The target is a putative acetyltransferase from Enterobacteriaceae.

Target sequence: MNRWVFCQNRASREEIVEHFNRCDPLFIASISERIALQDYAQKIVARAWRSEAWQNNTLTGLVAAYYNTQRQQGFITNVSVLPDAQHCGMGSQLLIQSIAHLHSQGVTEINLEVDKNNVSAQRLYLKHGFTFGIANGSKITMTLQREKTT

Starting minibinder sequence: SEDEDEADFQTLARAVRKAKTPENIAMVIYFLMQSPALRKFLGRLLAEARKRGVSDAEVRRLYDKHANQ

Computed backbone of the complex, before any changes:
């Protein structure tokens, strides 16, 4: 039995910021980068539906998504797992939960952006049925289409 | 293992079959080439592209375009 606890929409802005800092512990952020990270985390808290994994009161994994039910579109803004928890299937389980929630809200198209060089993330998304879309510089859009039964 | 590699290949083959454009097919092949364990499947993946009407020459052209972005 793994020791992760899965939650939705629990994390505070500060806990999300700390999670991001732990995802890249060797990165020393400038003042402007720290401000941008706070703003990003605040947008996530205010607007995103979140699938979260917690271990010992530490936010260990985070998938955050926006969606528009009128347009039936979703966007996954963040997929992150602490380095020590990678390769344990946590990212996949969080992604499954986010996709299931978005589908429950009527979303039929889910988009995300990934770095061209982020092979591990691309592999994760391909395994979950995402396909490549538009490339723009170092970023690639990937899309998951829900097949409708007629 | 060989079973994991075959499952990974089937994921890529599905991505080629679902691709909307020849450019997207080239991106799948680019991904394959970034994965040393999967490079042995290049011939099989190119065959999937040909089933979609995309020639090896067109894949190579689009692959090079993608690699240079």
């Amino acid at each position: 039995m793994n020791r992760w606890v899965f939650c939705q929409n629990r994390a505070s802005r500060e806990e999300i910021v700390e999670h991001f800092n732990r995802c890249d512990p060797l990165f020393i952020a400038s003042i402007s980068e720290r401000i941008a990270l706070q703003d990003y985390a605040q947008k996530i808290v205010a607007r995103a539906w979140r699938s979260e994994a917690w271990q010992n009161n530490t936010l260990t994994g985070l998938v955050a998504a926006y969606y528009n039910t009128q347009r039936q579109q979703g966007f996954i803004t963040n997929v992150s797992v602490l380095p020590d928890a990678q390769h344990c299937g946590m990212g996949s389980q969080l992604l499954i939960q986010s996709i299931a929630h978005l589908h429950s809200q009527g979303v039929t198209e889910i988009n995300l952006e990934v770095d061209k060089n982020n092979v591990s993330a691309q592999r994760l998304y391909l395994k979950h049925g995402f396909t490549f879309g538009i490339a723009n510089g170092s970023k690639i859009t990937m899309t998951l289409q829900r097949e409708k039964t007629t | 293992s060989e079973d994991e590699d075959e499952a990974d290949f089937q994921t890529l083959a599905r991505a080629v079959r679902k691709a909307k454009t020849p450019e997207n097919i080239a991106m799948v092949i680019y991904f394959l080439m970034q994965s040393p364990a999967l490079r042995k499947f290049l011939g099989r993946l190119l065959a999937e592209a040909r089933k979609r009407g995309v020639s090896d020459a067109e894949v190579r052209r689009l692959y090079d375009k993608h690699a240079n972005q």

Every structure and every change in binding described here is a computational prediction, unconfirmed by measurement.

## M27->I

The starting design is the first parent, and each parent stays until a variant beats it. Its M27, in helix 2, lies against target F132 and A135. Would ordering M27->I give me a better binder?

No, a far worse one is predicted, and the variant has no reliable placement on the target. Isoleucine branches next to the backbone and probably cannot follow methionine's long, flexible reach.

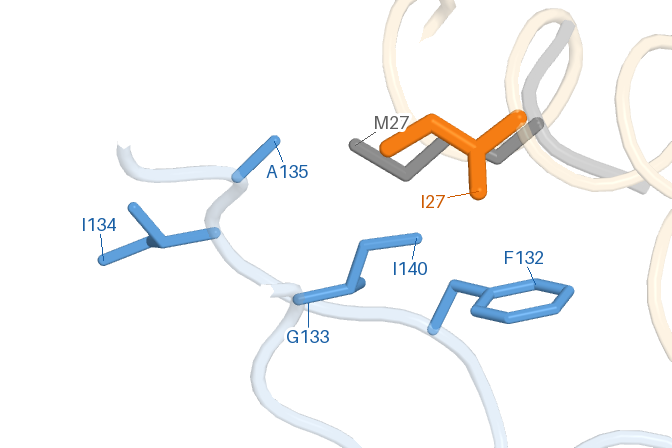
Binder M27->I near target F132, A135 and I140, with the old side chain gray, the new one orange and target residues blue. Throughout, dashed lines are the polar contacts of just the one model drawn; the discussion ignores those that don't recur across predictions.

## M27->L

M27->L puts another hydrophobic residue in place of the methionine that meets target F132 and A135. Will the target be bound less tightly?

Yes, far less tightly in the prediction, again without a convincing complex. Since both branched replacements fail, the site seems to need methionine's slender shape as well as its greasiness.

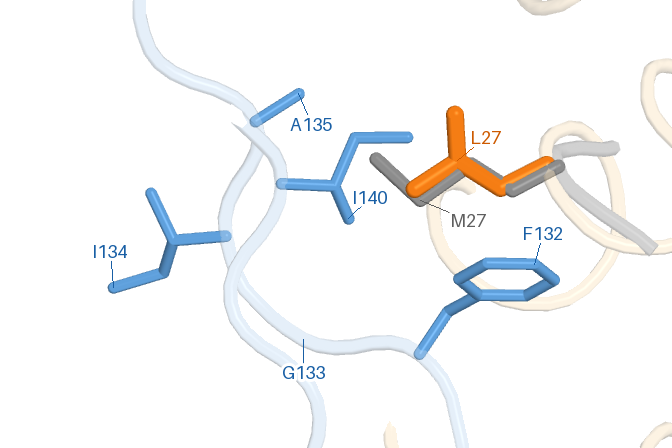
Binder M27->L near target F132, A135 and I140.

## D8->E

Binder D8, in helix 1, forms a salt bridge with target R123. Would the D8->E variant outcompete the parent?

Yes, it is predicted to. E8 keeps the bridge and also rests against R123, which gains a hydrogen bond from binder S35. The extra methylene probably lets the same charge meet the arginine more comfortably. This variant becomes the parent.

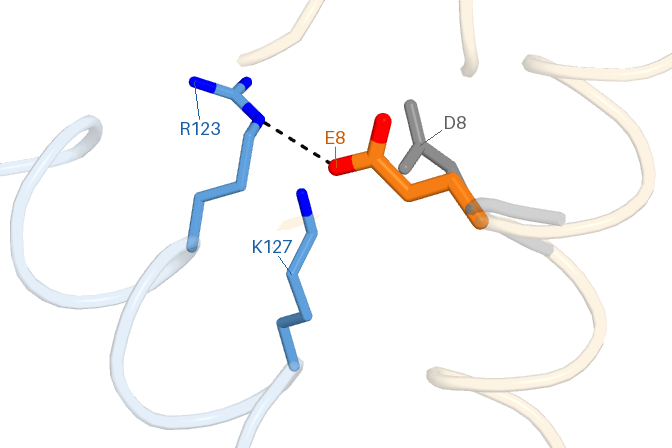
Binder D8->E near target R123 and K127.

## H66->S

Binder H66, in helix 4, touches target K116 and I140, and its backbone hydrogen-bonds to K116. What happens to affinity with H66->S?

Predicted affinity falls sharply. S66 makes no lasting contact, and binder A67 loses its own backbone bond to K116. Histidine's bulk may hold this end of the helix where such bonds can form.

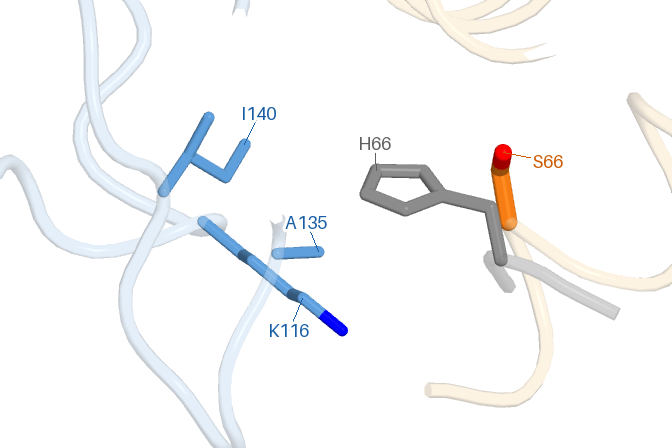
Binder H66->S near target K116, A135 and I140.

## L12->A

Binder L12, in helix 1, only grazes target L126. I need a binder at least as good as the parent, so does L12->A clear that bar?

No, it is predicted to fall far short, and no dependable binding arrangement emerges. Leucine may support the binder's own helix packing, since its faint target contact hardly explains so large a loss.

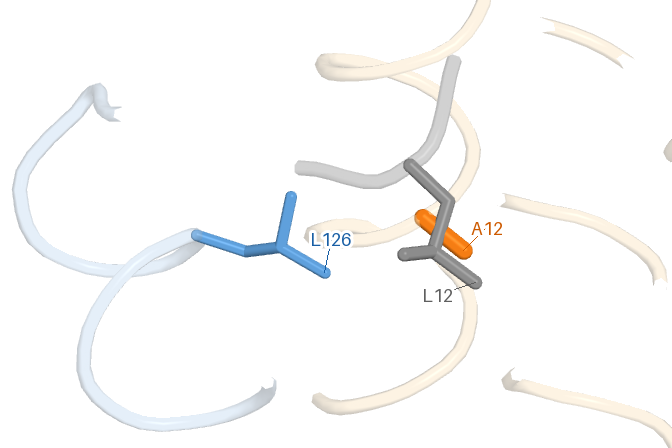
Binder L12->A near target L126.

## F31->Q

Binder F31, in helix 2, sits among target V119, Q122, R123, L126 and F132. Would I get a better binder by ordering F31->Q?

No, a roughly equivalent one is expected, so the parent stays. Q31 hydrogen-bonds to target Q122, R123 and the V119 backbone while still touching L126 and F132. Among other shifts, binder E8 gains a salt bridge to target K127, and binder A67 loses its bond to target K116. The new polar contacts may just offset the loss of the ring.

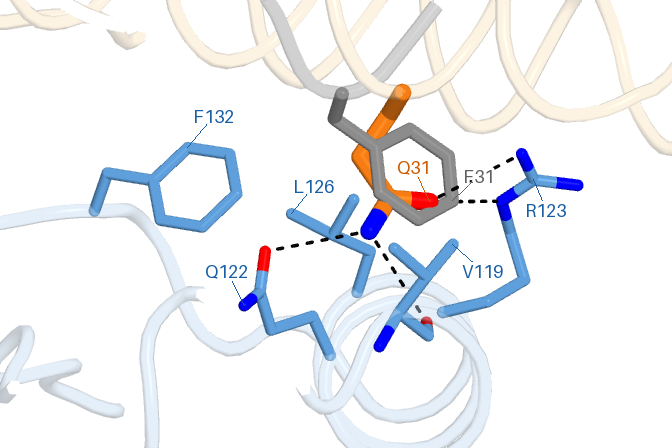
Binder F31->Q among target V119, Q122, R123, L126 and F132.

## L12->K

L12->K places a charge where the binder's leucine brushes target L126. Will binding be looser?

Yes, it is computed to be much looser, with no trustworthy fit. Lysine offers length that alanine lacks, but its charged tip is probably unwelcome in hydrophobic surroundings.

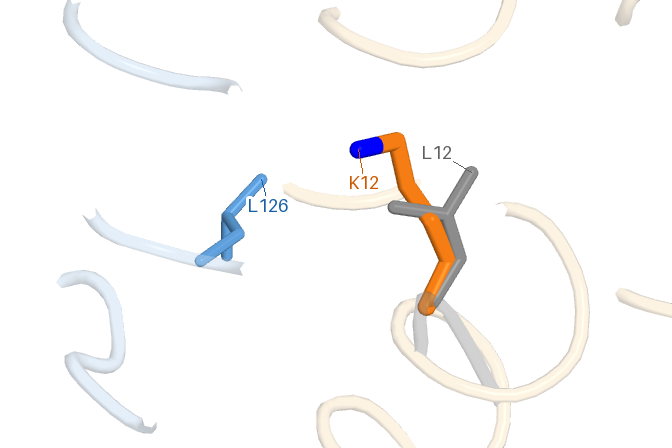
Binder L12->K, laid onto the parent's pose, near target L126.

## N24->Y

Binder N24, in helix 2, hydrogen-bonds to the backbone of G133 in a target strand. Would N24->Y win a competition with the parent?

No, it is expected to lose badly. Y24 covers target F132, G133 and I134 and bonds to the I134 backbone instead, while binder M27 shifts from target A135 to I140. The ring may be too bulky for the close approach that asparagine allows.

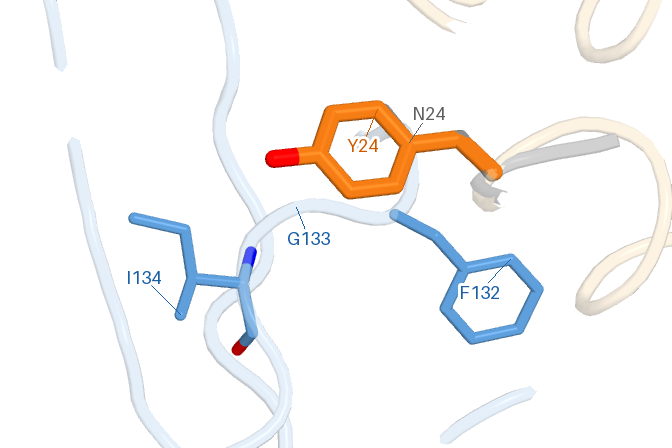
Binder N24->Y near target F132, G133 and I134.

## F31->D

F31->D replaces the binder ring nestled against target V119, Q122, R123, L126 and F132. How does affinity respond?

Modelled affinity drops steeply, and the binder's position becomes uncertain. Neutral glutamine is tolerated here, so the likely trouble is burying a short, charged side chain, even beside target R123.

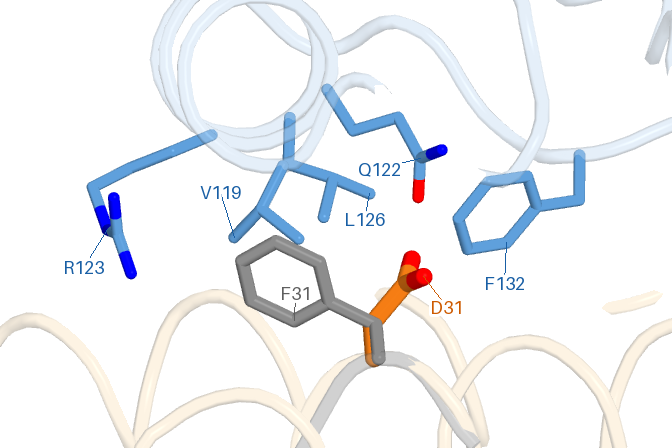
Binder F31->D, laid onto the parent's pose, among target V119, Q122, R123, L126 and F132.

## F31->L

F31->L puts a smaller hydrophobic residue in the same spot, between the target's V119 to L126 stretch and F132. Is this variant at least as good as the parent?

Yes, and it is predicted to surpass it. L31 touches target V119, Q122 and R123, while binder T11, A15 and N24 gain contacts with target K127, L126 and F132, respectively. Less bulk may let the surrounding surfaces settle closer. The new parent carries E8 and L31.

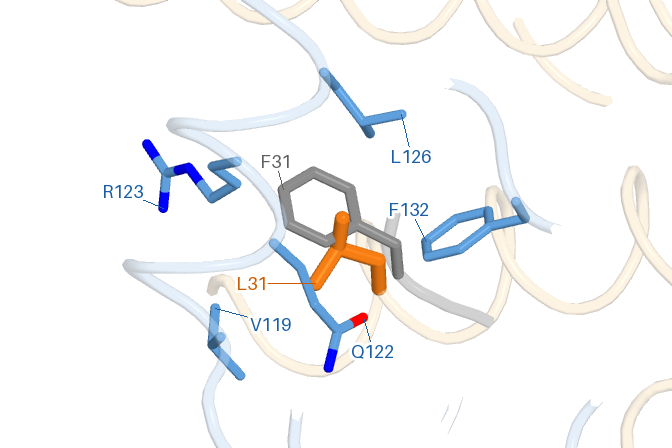
Binder F31->L among target V119, Q122, R123, L126 and F132.

## N24->R

Binder N24 now leans on target F132 as well as bonding to the G133 backbone. Would ordering N24->R improve on what I have?

No, the prediction is a much poorer binder. R24 keeps both interactions and also presses on G133, and binder M27 reaches target I140. These contacts do not explain the loss, though confining a long, charged side chain could be costly.

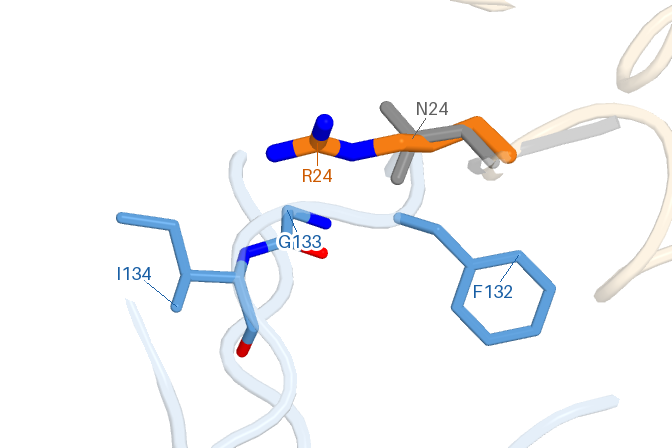
Binder N24->R near target F132, G133 and I134.

## N24->M

N24->M removes the binder's amide beside target F132 and G133. Will the target be held less tightly?

Yes, the modelled hold is far weaker. M24 touches both residues but makes no hydrogen bond, and binder M27 trades target A135 for I140. Taken with tyrosine and arginine, this suggests that the position needs compactness along with hydrogen bonding.

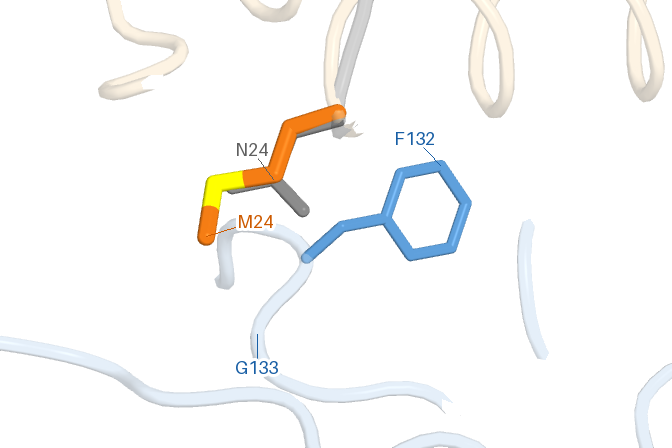
Binder N24->M near target F132 and G133.

## S35->Y

S35, in a binder loop, hydrogen-bonds to target R123. Would the S35->Y variant outcompete the parent?

No, it is predicted to lose. Y35 lies against target V119 and R123 without that bond, and binder L31 loses touch with V119, with further shifts at binder M27 and H66. The ring may intrude on a patch that leucine already serves.

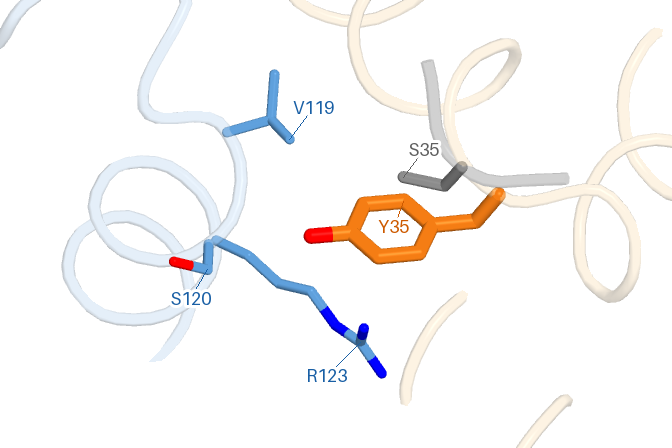
Binder S35->Y near target V119, S120 and R123.

## L31->M

Binder L31 contacts target V119, Q122 and R123. What does L31->M do to affinity?

Computed affinity falls a long way. M31 additionally reaches target L126 and F132, but binder H66 leaves target I140 and binder A67 loses its bond to target K116. The same losses accompany the harmless F31->Q, so they are an incomplete explanation. Leucine's more compact, less flexible shape may simply seat better.

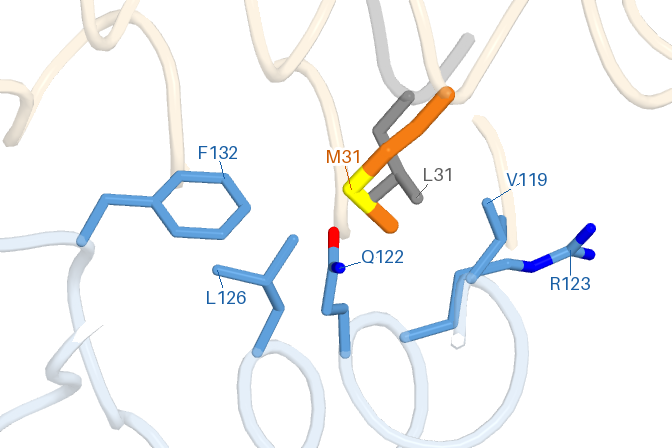
Binder L31->M among target V119, Q122, R123, L126 and F132.

## V28->M

Binder V28, in helix 2, rests on target F132. If I need to match the parent, does V28->M clear the bar?

No, it is expected to miss by a wide margin. M28 still meets F132, but binder A15 parts from target L126. The longer side chain may prop the surfaces apart.

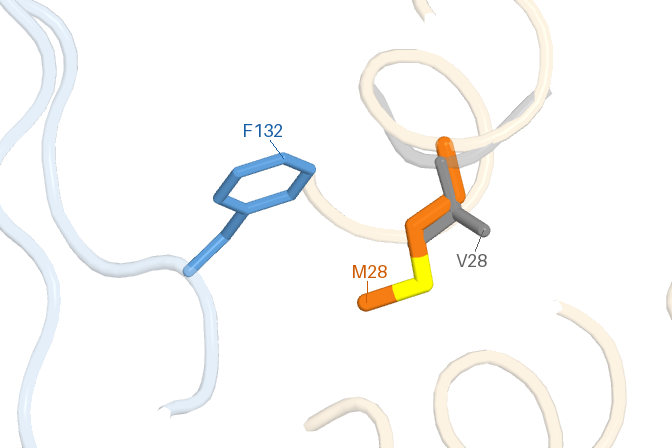
Binder V28->M near target F132.

## A15->W

Binder A15, in helix 1, sits against target L126. Would an order for A15->W bring me a better binder?

No, a far worse one is predicted, with no credible docking arrangement. Tryptophan probably cannot fit where a methyl group already touches the target.

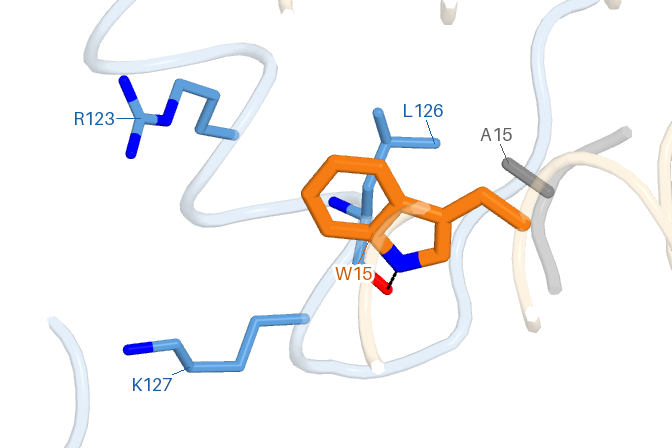
Binder A15->W near target R123, L126 and K127.

## L12->F

L12->F enlarges the binder side chain that just skims target L126. Will the target be bound less tightly?

No, more tightly, according to the prediction. F12 makes full contact with L126, and binder E8, M27 and L31 gain target K127, I140 and L126, respectively. Binder T11 gives up L126, and binder H66 gives up I140. Given the alanine and lysine results, hydrophobic bulk seems to be what this position rewards. The swap is kept.

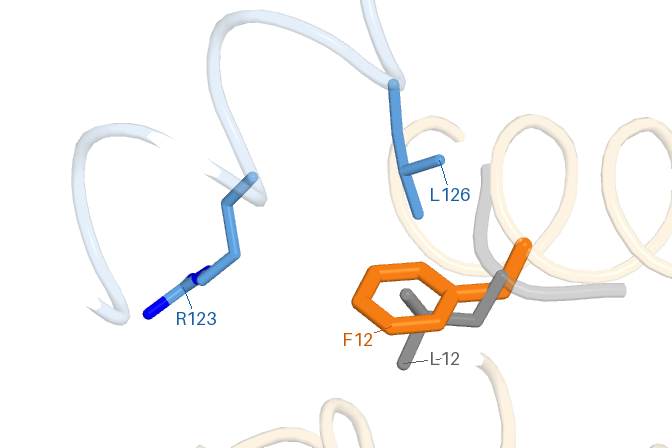
Binder L12->F near target R123 and L126.

## What this target wants

The best design combines D8->E, F31->L and L12->F. It has a confidently modelled interface and is predicted to bind far better than the start.

Final sequence: SEDEDEAEFQTFARAVRKAKTPENIAMVIYLLMQSPALRKFLGRLLAEARKRGVSDAEVRRLYDKHANQ

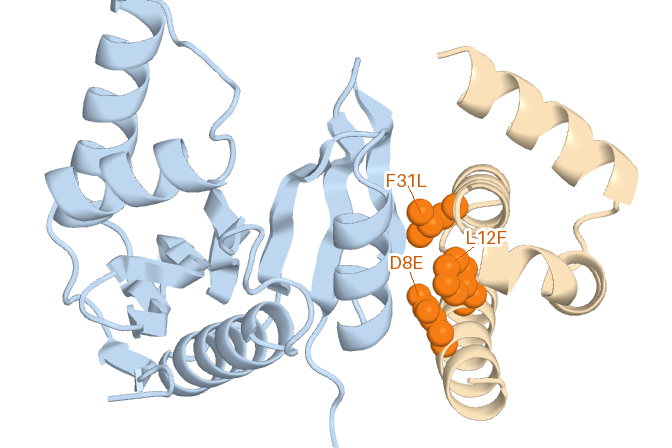
The final complex, with the target pale blue, the binder pale orange and the side chains that differ from the start as orange spheres.

The predictions favor a closely fitted hydrophobic face over target V119, L126, F132 and I140. On the binder, that means an aromatic ring at 12, a small residue at 15, methionine at 27, compact valine at 28 and leucine at 31.

Around this face, they favor binder glutamate at 8 and serine at 35 beside target R123, asparagine at 24 for the target G133 backbone, and histidine at 66 against target K116. Binder T11, K18 and Q34 also touch the target, K18 through a salt bridge to target E147, but no variant tests them.

The predictions disfavor lysine or alanine at binder position 12, aspartate or methionine at 31, branching at 27, shrinking 66 to serine, and extra bulk at 15, 24, 28 or 35. Several variants touch more of the target yet are predicted to bind worse, so fit appears to matter more than added contact.